Fitting a minibinder to a STAS/SEC14 domain

The surface this binder covers is mostly two helices, where greasy side chains lie among charged ones. It belongs to a STAS/SEC14 domain-containing protein from Maricaulaceae, and a 72-residue helical minibinder meets it with its first two helices. All structures and outcomes here are computed, and no affinity has been measured.

Target sequence: MPLVHKTHDADPVRIETDIHGILTLRLSGELTGEVLRDAAERLVAAGQGRRVTGVLIETIDTSIAYEIADVVSAIEMIMDELSPRRCAHVSHGERTRPYMVMESTARAFAVKLQPFACETEARAWLLQR

Starting binder: SEAEELEELIDRVLDLAERREASADNLRGIVESFERALRLNGFDDEPVRKIIRKARKKRERIIERLERRRRR

Predicted starting complex, target first:
Amino acid sequence: MPLVHKTHDADPVRIETDIHGILTLRLSGELTGEVLRDAAERLVAAGQGRRVTGVLIETIDTSIAYEIADVVSAIEMIMDELSPRRCAHVSHGERTRPYMVMESTARAFAVKLQPFACETEARAWLLQR
Amino acid sequence: SEAEELEELIDRVLDLAERREASADNLRGIVESFERALRLNGFDDEPVRKIIRKARKKRERIIERLERRRRR
Repeated sequence: MPLVHKTHDADPVRIETDIHGILTLRLSGELTGEVLRDAAERLVAAGQGRRVTGVLIETIDTSIAYEIADVVSAIEMIMDELSPRRCAHVSHGERTRPYMVMESTARAFAVKLQPFACETEARAWLLQR
Repeated sequence: SEAEELEELIDRVLDLAERREASADNLRGIVESFERALRLNGFDDEPVRKIIRKARKKRERIIERLERRRRR
């Protein structure tokens, strides 16, 4: 019995890849711990067999229904499996607990994580040498 | 309490960084990141400052352990 992985527009998890090796995770709607774990697993799967140069995580128009430990676990999985040099977090928030946790956790893996309000700037930063 | 949750979170991230044998710069950056976020959110009371002081001490112990490991 296959596990069905929804990829519709209403899906809170959308994943994109590009020719530059940037993996993009777009989150929307209510973010539960289960959604975060599913997102991390799907992002890792999308990166299998690829050279991953960077990760972009977008959280626009989301609501919090997870525990902070869920963020640590999701970031740990992503960083451990994909080993990107840089990770960009695109959001409309000025300051949030999730960013603090993401950036601190990424540092444990020697991954530079920076916040952006603009996806275009984030992508330019991910591609810098 | 929030202070207790913060302490547990910082401990978890520092323990993770030790298992990953993070550089001294990355270990310093972890605590600096928590300090910056807390300052921006207006958390600057004594329980929070005490937690950060404990985190700095733990960070230094980790750095010393990792340096010792790499030299021996």

Each mutant is made from the best design so far, called the template, and compared with it. Every replacement is in the binder.

1. Problem: Are Ile30 to Val and Arg36 to Trp, both in helix 2, likely to improve, impair or maintain binding? Solution: They likely maintain it, and the template stays. Ile30 rests against the target's Ser104, Arg107 and Ala108. The shorter Val keeps Arg107 and makes a backbone hydrogen bond to Ser104. Trp36 gives up a salt bridge to the target's Glu103 and finds no steady partner, which suggests that the bridge is dispensable.

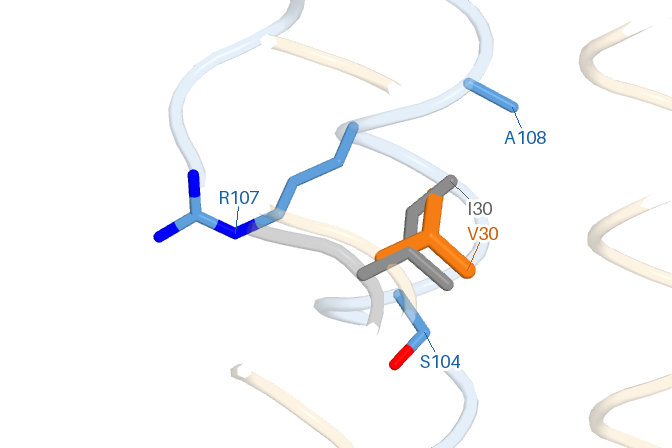
Ile30 to Val beside the target's Ser104, Arg107 and Ala108, with the old side chain gray, the new one orange and target residues blue. Only one of the repeated predictions is pictured each time, with dashes for its possible hydrogen bonds; some don't hold up in repeat predictions, and the text doesn't count them.

2. Problem: Does Leu9 to Phe, in helix 1, push predicted affinity up or down? Solution: Neither direction, it seems, so Leu stays. Leu9 touches the target's Ile68 and Val101, and the ring extends that to Val72 and Ser104. This largely hydrophobic patch appears to have room for Phe without rewarding it.

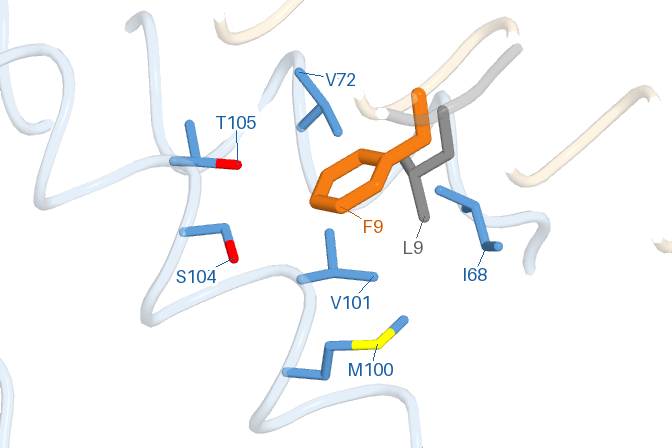
Leu9 to Phe among the target's Ile68, Val72, Val101 and Ser104.

3. Problem: Do Asp45 to Glu and Ile51 to Thr, in helix 3, leave predicted binding unchanged? Solution: No, it goes up, and both enter the template. Neither position holds a steady contact with the target before or after, so the contacts do not explain the gain.

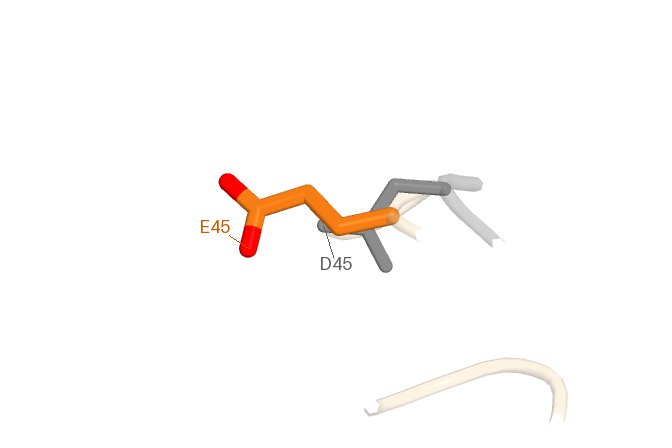
Asp45 to Glu, with no target residue near enough to draw.

4. Problem: With Leu9 to Val and Val13 to Phe in helix 1, where is the mutant predicted to land relative to the template? Solution: Far below it, and both are dropped. Leu9 had leaned on the target's Ile68 and Val101, and Val13 on Ser104, but the mutant has no reliable docked position. Val may reach too little, Phe may crowd the target helix, or both.

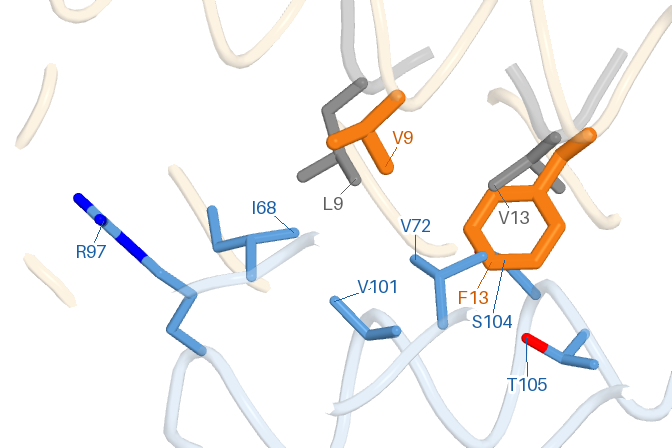
Leu9 to Val and Val13 to Phe near the target's Ile68, Val72, Val101 and Ser104.

5. Problem: Would Arg20 to Asn, late in helix 1, make a stronger or weaker candidate? Solution: Stronger, by prediction, and it is kept. Arg20 forms a salt bridge with the target's Asp80 and lies against Phe109. Asn keeps Phe109 and trades the bridge for a hydrogen bond to the backbone of the target's Ala108, while the binder's Arg12 gains a bridge to Glu76. A short amide fastened to backbone may hold better than a long, mobile charge.

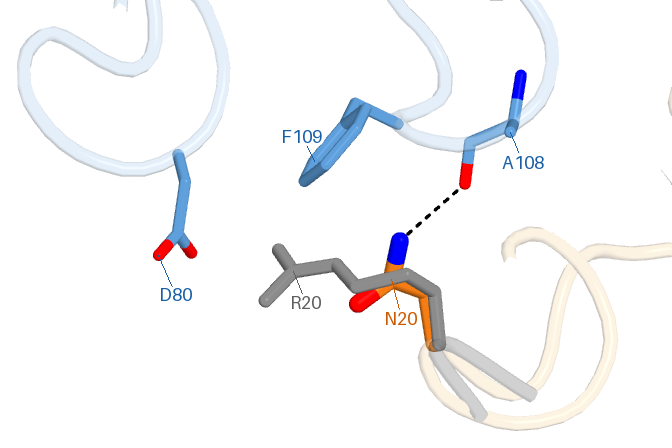
Arg20 to Asn beside the target's Asp80, Ala108 and Phe109.

6. Problem: Is Ala22 to Val, in the loop after helix 1, a predicted improvement? Solution: Yes, and it joins the template. Ala only grazes the target's Ala108, whereas Val settles against both Ala108 and Phe109. The added methyl groups probably cover hydrophobic surface that Ala leaves open.

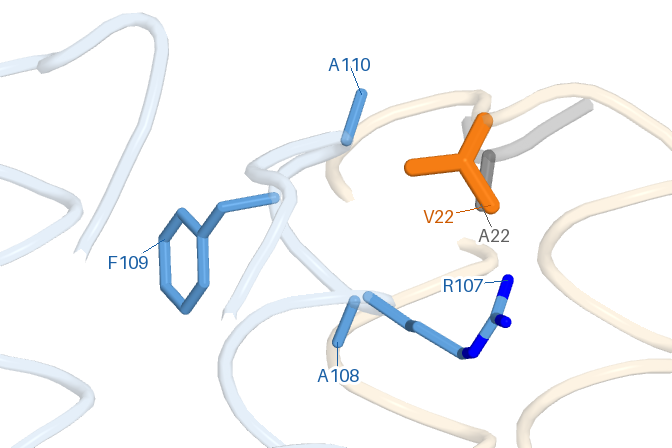
Ala22 to Val next to the target's Ala108 and Phe109.

7. Problem: Is Arg12 to Asp, in helix 1, likely to improve, impair or maintain binding? Solution: It likely impairs it severely, so Arg stays. Arg12 lies across the target's Val72, hydrogen-bonds to Ser73 and pairs with Glu76. Asp retains none of this. It is presumably too short to cover Val72, and it carries the same charge as Glu76.

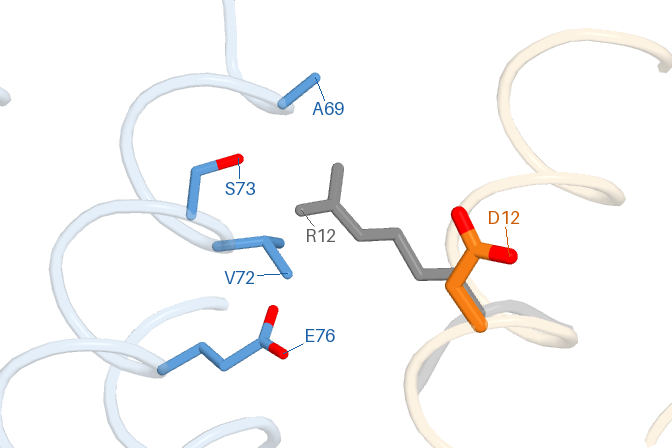
Arg12 to Asp facing the target's Val72, Ser73 and Glu76.

8. Problem: Which way does Ile30 to Trp, in helix 2, push predicted affinity? Solution: Sharply down, and Ile remains. Trp still touches the target's Ser104 and Arg107, even hydrogen-bonding to the serine, but loses Ala108. The binder's Val13 also parts from the target's Val72. Since Val was tolerated here in mutant 1, the indole's bulk may be disturbing the fit.

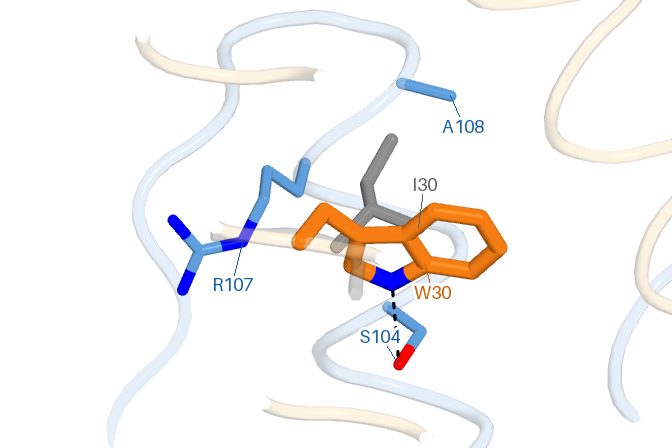
Ile30 to Trp against the target's Ser104, Arg107 and Ala108.

9. Problem: Do Asn20 to Tyr in helix 1 and Ser33 to Gly in helix 2 leave predicted binding unchanged? Solution: No, it goes down, and neither is kept. Tyr stays on the target's Phe109 but exchanges the Ala108 backbone bond for one to Asp80. Gly loses the serine's hydrogen bond to the target's Glu103 and tends to loosen helices. Either replacement could be responsible.

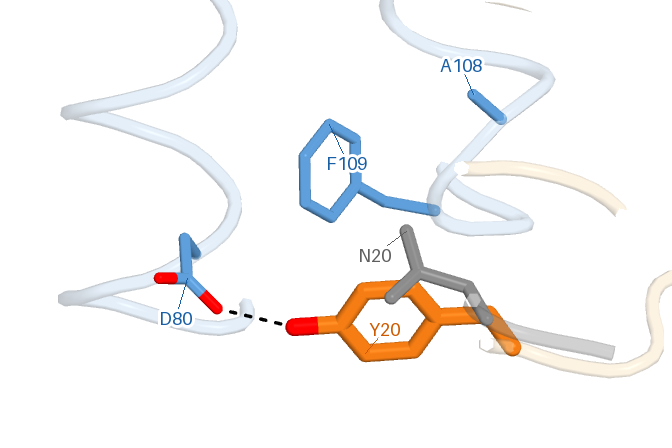
Asn20 to Tyr near the target's Asp80, Ala108 and Phe109.

10. Problem: Where is Phe43 to Met, in the loop after helix 2, predicted to land relative to the template? Solution: On par, so the template stands. Phe has no lasting contact with the target, and Met merely brushes its Arg97. The position seems too peripheral for this swap to matter.

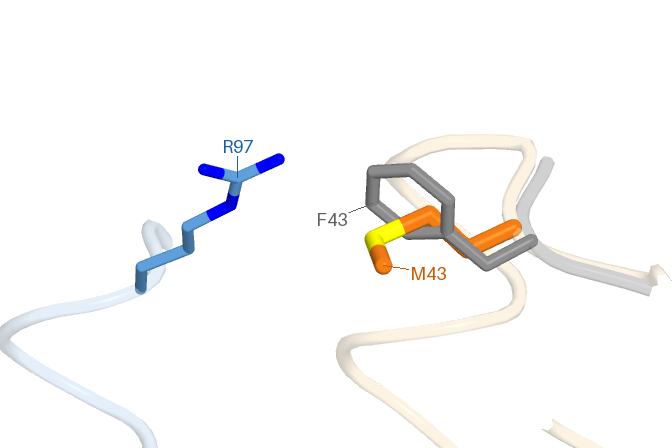
Phe43 to Met near the target's Arg97.

11. Problem: Would Ala17 to Leu, in helix 1, make a stronger or weaker candidate? Solution: Much weaker, by prediction, and it is discarded. Ala17 sits directly against the target's Ala108, and with Leu the complex can no longer be placed with confidence. Two facing alanines let helices approach closely, so there is probably no space for more.

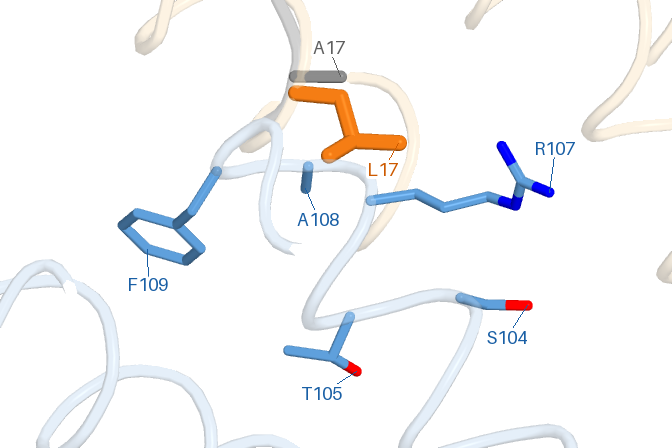
Ala17 to Leu, overlaid on the template's pose, near the target's Ser104, Ala108 and Phe109.

12. Problem: Is Leu16 to Trp, in helix 1, a predicted improvement? Solution: No, it is a large step backward, and Leu stays. Leu16 lies against the target's Glu76 and Phe109, bridging its two helices. No dependable binding arrangement emerges with Trp, whose rigid rings may not fit that space.

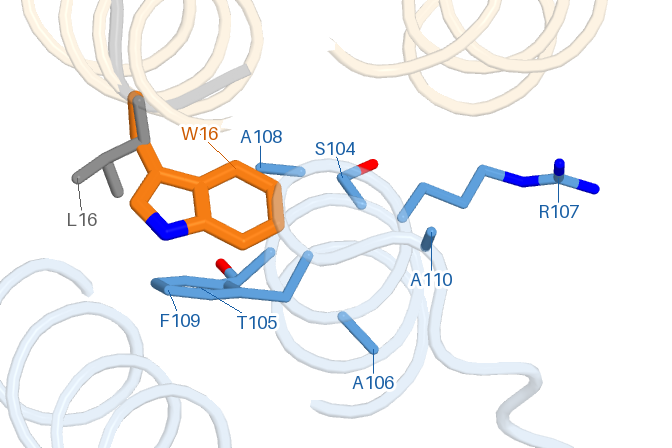
Leu16 to Trp, overlaid on the template's pose, near the target's Thr105, Ala108 and Phe109.

13. Problem: Is Ser33 to Arg, in helix 2, likely to improve, impair or maintain binding? Solution: It likely impairs it, so Ser stays. The serine's hydrogen bond to the target's Glu103 becomes a salt bridge with added packing. Those contacts look favorable and do not explain the loss. Alongside mutant 9, this hints that a small polar group suits the spot.

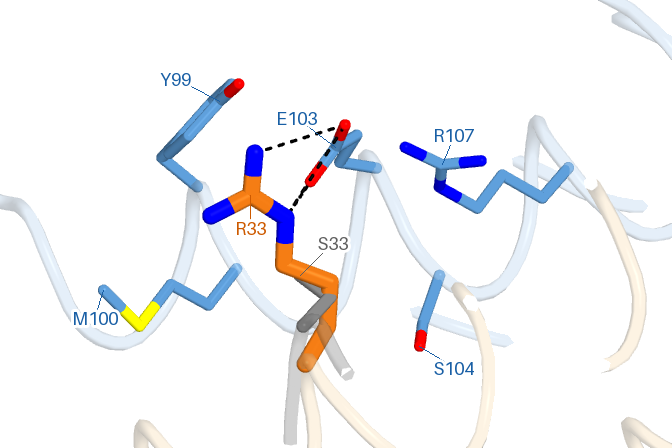
Ser33 to Arg beside the target's Met100, Glu103, Ser104 and Arg107.

14. Problem: Do Ala17 to Met and Asn20 to Val, in helix 1, push predicted affinity up or down? Solution: Far down, and both are dropped. Both original residues engage the target's Ala108, and the mutant yields no convincing complex. Met may crowd position 17 as Leu seemed to, while Val's side chain cannot make Asn's hydrogen bond. Their separate shares are unknown.

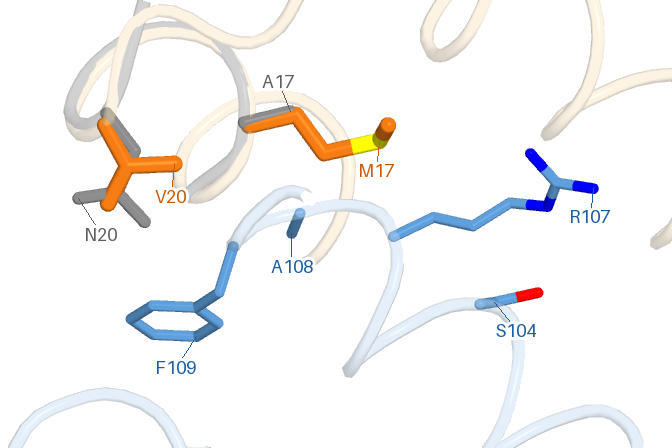
Ala17 to Met and Asn20 to Val, overlaid on the template's pose, near the target's Ala108 and Phe109.

15. Problem: Do Arg12 to Tyr in helix 1 and Asn41 to Gly in helix 2 leave predicted binding unchanged? Solution: No, it goes up, and both are carried forward. Tyr gives up Arg's salt bridge and its bond to the target's Ser73, but lies on Val72 and Glu76 and hydrogen-bonds to the latter. Asn41 only skims the target's Arg95, Thr96 and Arg97, and Gly just the last. A ring tipped with a hydroxyl plausibly suits the mixed surface at position 12, though neither replacement is tested alone.

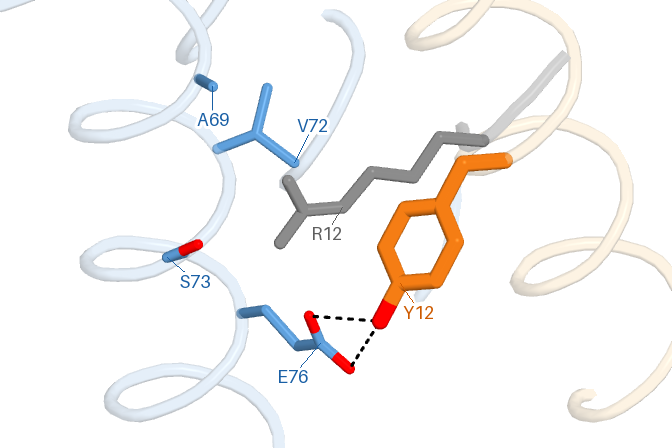
Arg12 to Tyr facing the target's Val72, Ser73 and Glu76.

16. Problem: Where is Glu35 to Arg, in helix 2, predicted to land relative to the template? Solution: Far below it, so Glu stays. Glu35 has no steady partner on the target, yet the mutant's docking becomes uncertain. The contacts offer no explanation, though reversing a charge might unsettle the binder itself.

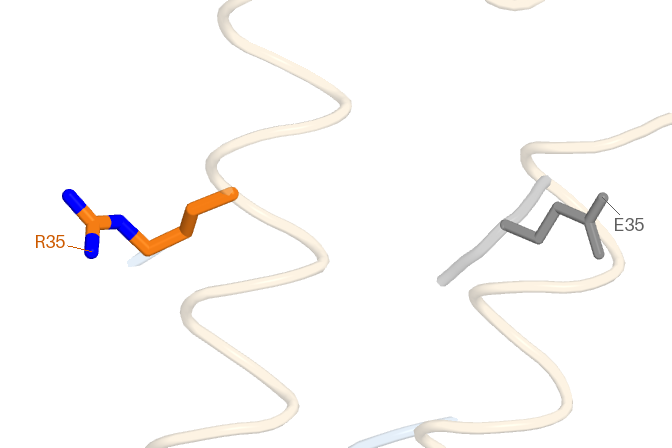
Glu35 to Arg, overlaid on the template's pose, with no target residue near enough to draw.

The best design overall is mutant 15, which carries Arg12 to Tyr, Arg20 to Asn, Ala22 to Val, Asn41 to Gly, Asp45 to Glu and Ile51 to Thr. It is predicted to bind far better than the start, with a confidently modelled interface.

Final binder: SEAEELEELIDYVLDLAERNEVSADNLRGIVESFERALRLGGFDEEPVRKTIRKARKKRERIIERLERRRRR

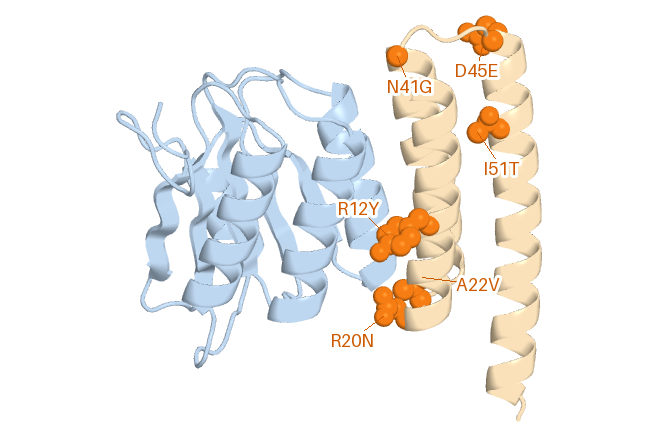
The final complex, with the target pale blue, the binder pale orange and side chains that differ from the start as orange spheres.

What does this target want? The predictions favor close hydrophobic cover of its Ala108 and Phe109, supplied by the binder's Leu16, tiny Ala17 and Val22, with Asn20 bonding to the target backbone. Over the target's Ile68 and Val72, they accept Leu or Phe at binder position 9, with Val retained at 13. At 12 they favor a side chain that can both cover Val72 and bond to Glu76, such as Tyr or Arg. On helix 2, they favor a modest aliphatic residue at 30 and Ser at 33, facing the target's Ser104 and Glu103.

The predictions disfavor Trp at binder positions 16 and 30, larger residues at 17, Asp at 12, Val9 combined with Phe13, and Arg at 33 or 35. On this surface, a snug fit appears to count for more than an extra salt bridge.